Substitutions in a nanobody against a Modestobacter RNA pyrophosphohydrolase

The binder covers a patch of strands and glycine-rich loops on an RNA pyrophosphohydrolase from Modestobacter, a surface that presents tryptophan, arginine and leucine side chains. Every structure and binding outcome here is computed, and none has been checked at the bench.

Target: MTTIERVDRPRPVPTPQPPTGVATTVAPAVFVAVRGWGGRLLLVQRCDSGVWEMPGRRVSIGETAVEAAVRGTAERAGMPVLVTGVVGLFTDPRVLLRDADGVVCQQFAVLFRARSLGGVPRGDGRVTSRAAWVPLADLPGLVVEPYERRWIVEALAQEEAPHLG

Starting nanobody: EVQLVESGGGLVQAGGSLRLSCVASGIDISTELLAWYRQPPGNERDWVATIFEDLTFLADSVKGRFTVSRDNAKNTLYLQMNSLEPEDTATYYCWDDDNDIWGQGTLVTVSS

Backbone model:
């Protein structure tokens, strides 16, 4: 298990500002809430911002949302997973993203619930610098992607019905 | 109610072998995701192996030396450890994912 290295890290970067501009497209994405022992949550740290988030990726042409979730978690965090359910849909049109071409996109996210099939969390060295099992008590001390803070709360709530947003 | 009890640890010389057992009660291991973890002295608990249905997964550090298996009739999970190295010295725990339950651990000491 990889622990978060807090002592020798640069000071946390400020929460990234949302992109300015008007969205010209909707960006379907998936994210995965993976729970480990002691209720730990699998998180990845972004290379570009240093911000922590749940593993995720945009859905590519030719794959299902579940396939994207499994592939994204394996790529971004080094972790094979089995998707077990849906935590919710998170489609707030005010959540804007900027893609690699500078296009401003409105986010459309599906958050899945999954169980780990093993592995040692690691970043991919390209999008994510680190991956770790984060104890829930440590979450308040992390700089977490702001729109994912609510998603994490929904994932930790053991609600039968998914969040519809 | 749900309990996991490890056994089989002990002192062994480098190059030796041990087989650890984890006897489960209160659950049916045939449908569970089960794992072995180890905690070296003074260190964090590290993942070693997972078994789920017909699938097994091993940490890179133990591939080729350890195997994980189960006997559903005895409700027992096994870890076969071969070619042991001093770096394998740790308390070994079995863990059940659904219940988030650990056994008490069994100490393995590998002397050089």
């Amino acid at each position: 298990m990889t622990t978060i290295e807090r002592v020798d890290r640069p000071r946390p970067v400020p929460t990234p500002q949302p992109p300015t501009g008007v969205a010209t497209t909707v960006a379907p994405a998936v994210f995965v809430a993976v729970r480990g022992w002691g209720g730990r949550l699998l998180l990845v740290q972004r290379c570009d911002s240093g911000v922590w988030e749940m593993p995720g990726r945009r859905v590519s042409i030719g794959e299902t949302a579940v396939e994207a979730a499994v592939r994204g978690t394996a790529e971004r965090a080094g972790m094979p997973v089995l998707v077990t359910g849906v935590v919710g849909l998170f489609t707030d049109p005010r959540v804007l993203l900027r893609d690699a071409d500078g296009v401003v996109c409105q986010q459309f996210a599906v958050l899945f619930r999954a169980r780990s099939l093993g592995g040692v969390p690691r970043g991919d060295g390209r999008v994510t610098s680190r991956a770790a099992w984060v104890p829930l008590a440590d979450l308040p001390g992390l700089v977490v992607e702001p729109y994912e803070r609510r998603w994490i709360v929904e994932a930790l709530a053991q609600e039968e019905a998914p969040h519809l947003g | 109610e749900v309990q996991l009890v490890e056994s089989g640890g002990g002192l062994v010389q480098a190059g030796g072998s041990l087989r650890l057992s984890c006897v489960a009660s209160g659950i049916d291991i045939s449908t569970e995701l089960l794992a072995w973890y180890r905690q070296p002295p003074g260190n964090e608990r590290d993942w070693v192996a997972t078994i789920f249905e017909d699938l097994t997964f091993l940490a890179d550090s133990v591939k080729g030396r350890f195997t994980v298996s189960r006997d559903n009739a005895k409700n027992t999970l096994y870890l076969q450890m071969n070619s042991l190295e001093p770096e394998d010295t740790a308390t070994y725990y079995c863990w059940d994912d659904d219940n988030d339950i650990w056994g008490q651990g069994t100490l393995v000491t590998v002397s050089s």

Numbering runs sequentially along each chain, with no antibody scheme. Each trial modifies the parent sequence, meaning the best design so far, and is compared with it.

Trial 1. The substitutions are L33V + D100G. The binder's L33, in CDR1, rests against target R115, while D100, in CDR3, contacts target W37 and hydrogen-bonds to the G38 backbone. Computed binding goes down sharply, and no reliable pose emerges. Both side chains shrink, so either could leave a gap.

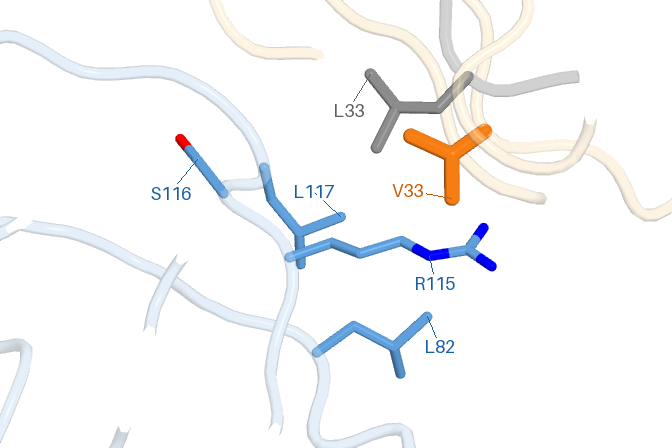
L33V near target L82, R115 and L117, with the old side chain gray, the new one orange and target residues blue. In every panel, a dashed line is a polar contact in that particular model; a bond that most other predictions lack is treated as absent in the text.

Trial 2. D100E alone lengthens the acid that meets target W37 and G38. The result is a large drop in computed binding, with no dependable placement of the nanobody. Since the charge is unchanged, reach probably matters: an extra methylene could carry the carboxylate past its backbone partner.

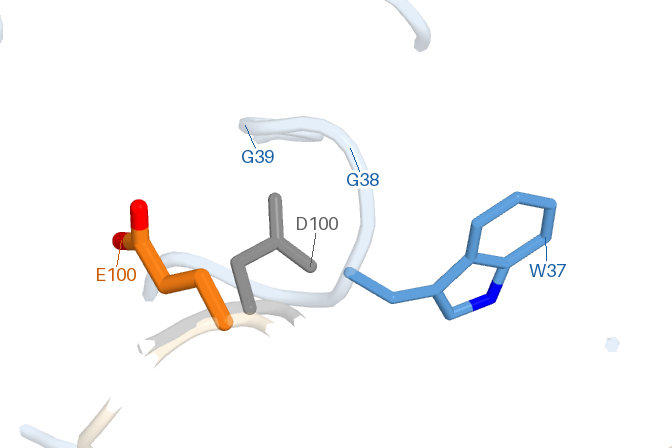
D100E with target W37, G38 and G39.

Trial 3. F52L + D98W replaces a CDR2 ring lying on target L82 and a CDR3 acid salt-bridged to target R115. Computed binding goes far down and the pose becomes uncertain. Losing the flat ring, losing the charge or adding tryptophan's bulk could each be responsible.

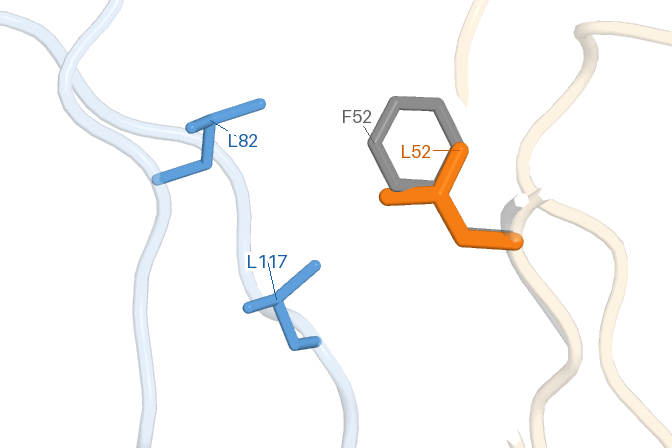
F52L with target L82 and L117.

Trial 4. D97E extends another CDR3 aspartate that forms a salt bridge with target R115. Down goes computed binding, by a wide margin, leaving no trustworthy complex. Glutamate can pair with arginine too, so this site seems to need aspartate's shorter geometry.

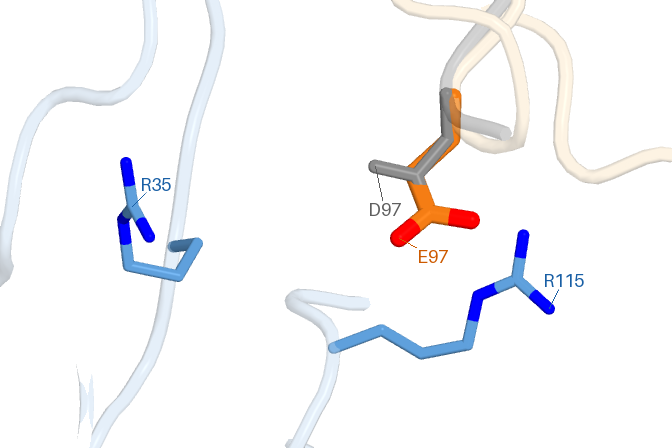
D97E with target R35 and R115.

Trial 5. F57N puts a small amide in place of a CDR2 ring that leans on target L117. Computed binding goes up, and this variant becomes the parent sequence. N57 hydrogen-bonds to the L117 backbone, suggesting that this loop edge is better served by a polar partner than by hydrophobic contact alone.

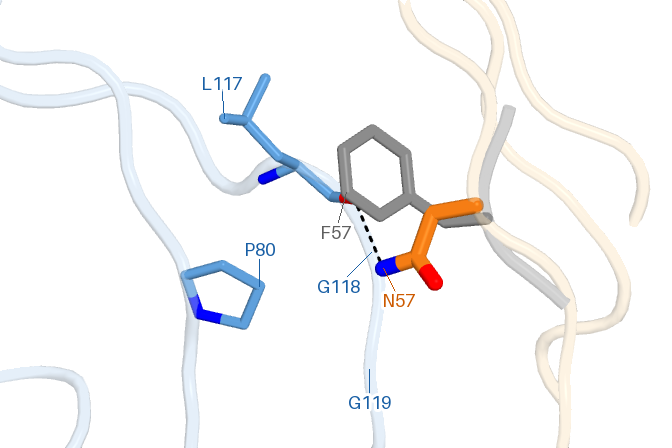
F57N with target P80, L117, G118 and G119.

Trial 6. L33D + W95L alters the leucine against target R115 and the CDR3 tryptophan covering target G36 and W37. Computed binding falls steeply, without a credible pose. An acid near arginine sounds attractive, but it gives up nonpolar packing, and leucine offers less surface than tryptophan. Either could be the cause.

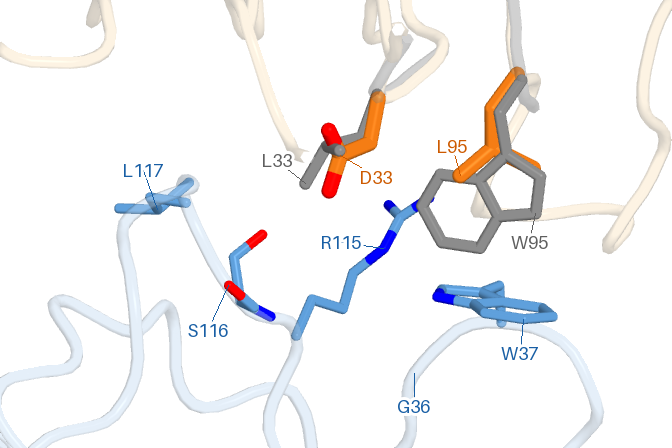
L33D + W95L with target G36, W37, R115 and L117.

Trial 7. W95Y + D97Y places tyrosines where the binder covers target G36 and W37 and where it both touches and ion-pairs with R115. Computed binding goes down heavily, and the docking is unreliable. Losing the D97 charge could be enough, so tyrosine at 95 cannot be judged separately.

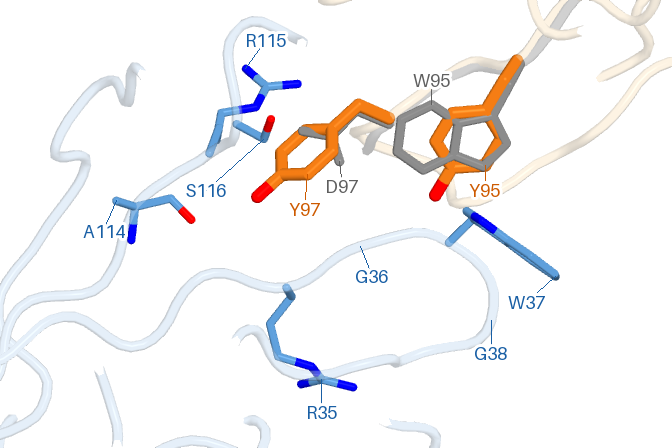
W95Y + D97Y with target G36, W37 and R115.

Trial 8. In T31F + F52Y, the CDR1 threonine has no consistent target contact, while F52 by now sits against target L82 and L117. Up goes computed binding, and both substitutions enter the parent sequence. Y52 keeps the same leucine partners, and F31 makes no lasting contact either. The contacts do not explain the gain or show which substitution supplies it.

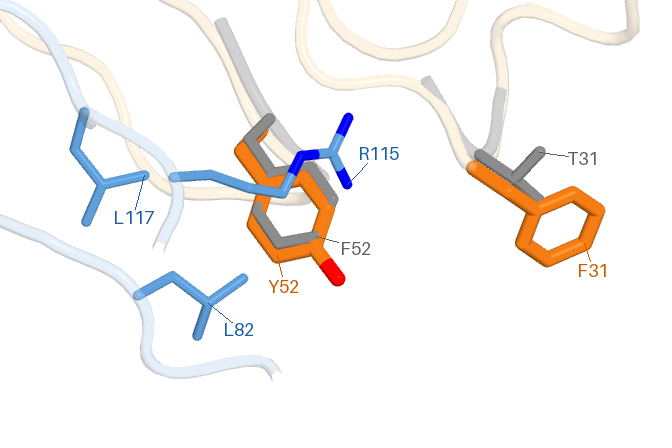
T31F + F52Y with target L82, R115 and L117.

Trial 9. T50W + D98Y enlarges a CDR2 threonine touching target L117 and replaces an acid paired with R115. This sends computed binding far down, with no convincing pose. Crowding at 50 is plausible, as is the cost of the lost salt bridge.

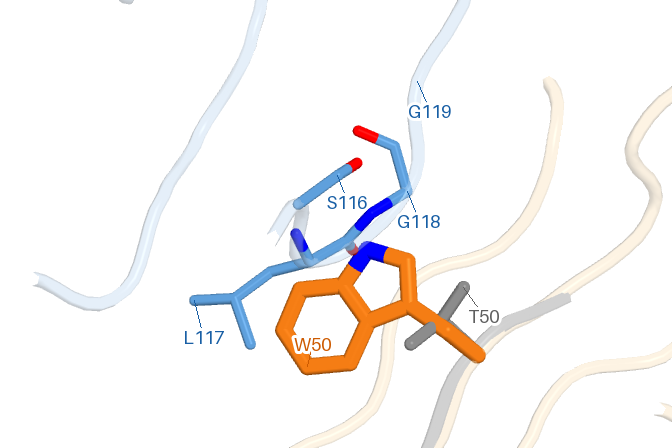
T50W with target S116, L117, G118 and G119.

Trial 10. Y52N removes the ring lying across target L82 and L117. Computed binding goes down a long way, and the complex cannot be modelled with confidence. A short polar side chain presumably cannot cover these leucines, which fits the decline in trial 3, where the ring is also lost.

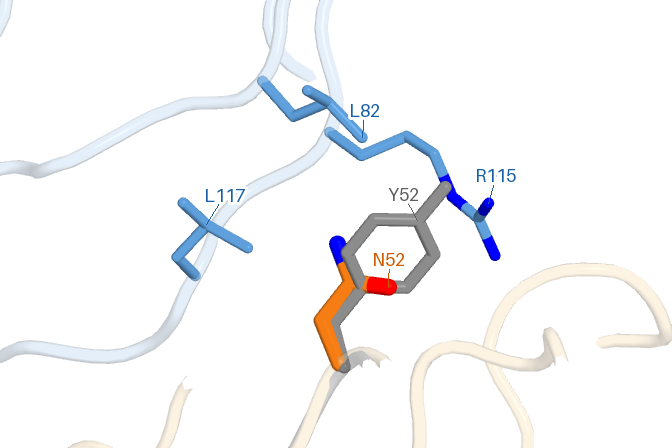
Y52N with target L82, R115 and L117.

Trial 11. D98H + D100L swaps out the acid paired with target R115 and the one meeting W37 and G38. A large fall in computed binding follows, though a pose survives. H98 hydrogen-bonds to R115 in place of the salt bridge, L100 has no stable contact, and binder Y52 loses touch with target L117. The damage may be shared, but leucine's side chain cannot supply the hydrogen bond to G38.

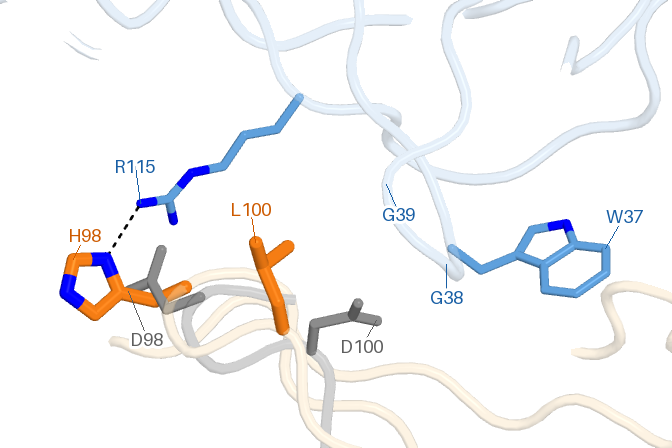
D98H + D100L with target W37, G38 and R115.

Trial 12. L33I + L55I exchanges two leucines, the first against target R115 and the second, in CDR2, without a regular target contact. Computed binding goes up, so the parent sequence takes both. I33 touches target L117 as well as R115, while I55 remains uninvolved. The added packing is the likelier explanation, although neither substitution is tested alone.

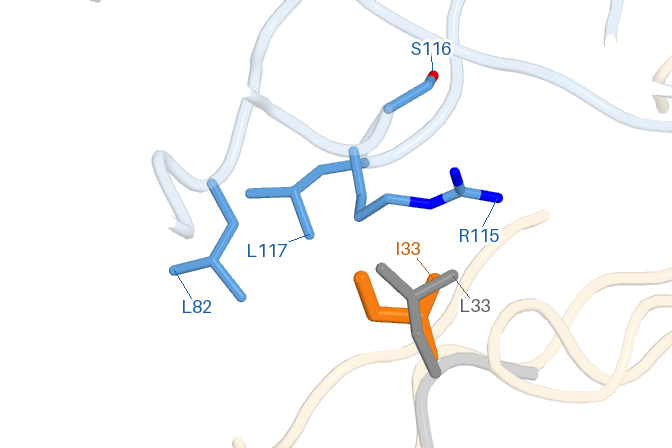
L33I with target L82, R115 and L117.

Trial 13. T50I changes the threonine beside target L117 to a larger, fully nonpolar residue. Computed binding drops markedly, and no secure pose remains. Isoleucine might seem a natural neighbour for leucine, but this result and trial 9 suggest that the spot is tight or needs threonine's hydroxyl.

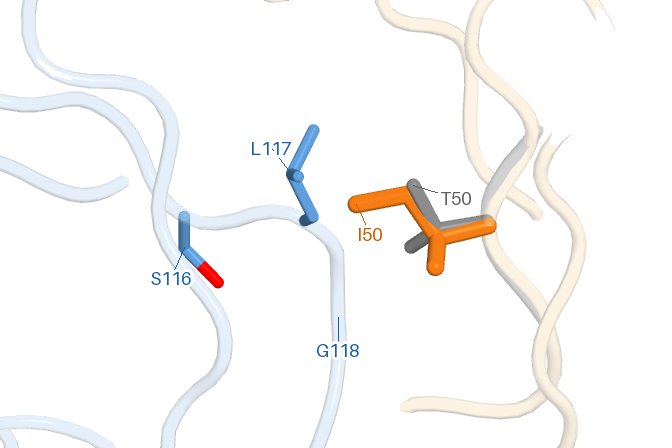
T50I with target S116, L117 and G118.

Trial 14. Y52F + D100I takes the hydroxyl off the ring on target L82 and L117 and replaces the aspartate at W37 and G38. Computed binding goes down substantially. The pose holds, with F52 still on both leucines, but I100 makes no persistent contact. Position 100 is the stronger suspect, since phenylalanine at 52 serves in earlier parent sequences.

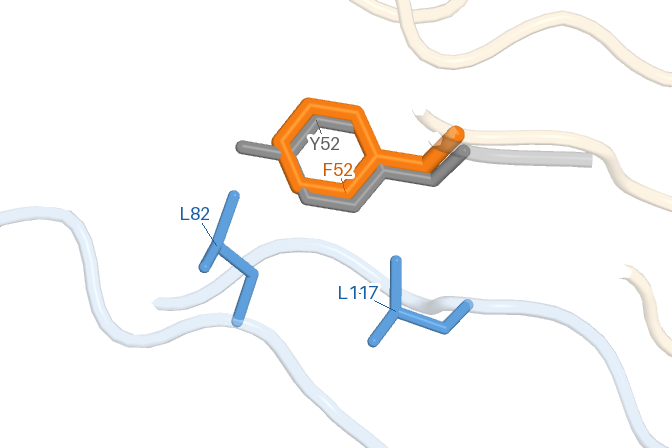
Y52F with target L82 and L117.

Trial 15. N57D + D97Y changes the amide bonded to the target L117 backbone and the acid lying against R115. Computed binding ends up far lower, with the placement in doubt. D97Y removes a salt bridge, as in trial 7, and aspartate at 57 lacks asparagine's hydrogen-bond donor, so both could contribute.

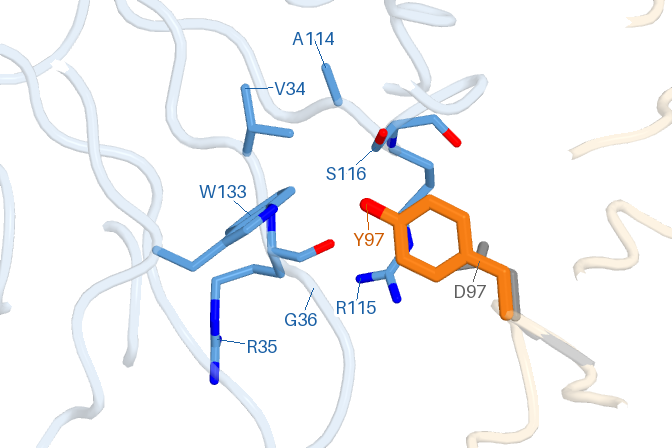
D97Y with target R35, G36 and R115.

The best design overall comes from trial 12 and carries T31F + L33I + F52Y + L55I + F57N. Its computed binding is far above that of the starting nanobody, and its interface is predicted with confidence.

Final nanobody: EVQLVESGGGLVQAGGSLRLSCVASGIDISFEILAWYRQPPGNERDWVATIYEDITNLADSVKGRFTVSRDNAKNTLYLQMNSLEPEDTATYYCWDDDNDIWGQGTLVTVSS

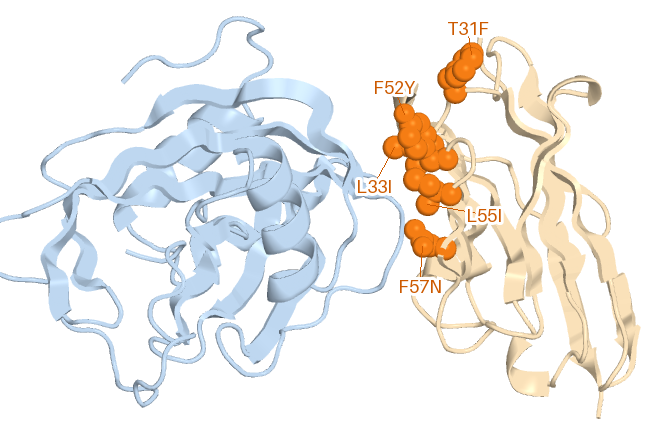
The whole final complex, with the target pale blue, the binder pale orange and side chains that differ from the start as orange spheres.

Around target W37, the predictions favor an aromatic surround from binder W95 and the framework residues Y37 and W102, with aspartate at 100 bonding to the G38 backbone. At target R115 they favor aspartate at 97. Even glutamate at either of these positions sharply lowers computed binding. D98 is less certain: its salt bridge is not among the final contacts, and although every variant replacing it fares badly, each carries another substitution.

Around target L82 and L117, the models prefer an aromatic ring at binder position 52, threonine at 50, isoleucine or leucine at 33, and asparagine at 57 for the L117 backbone, while framework W47 covers target G118 and G119. Binder F31 and I55 have no demonstrated role at the interface. For predicted binding, avoid lengthening or replacing D97 and D100, adding hydrophobic bulk at 50, or removing the ring at 52.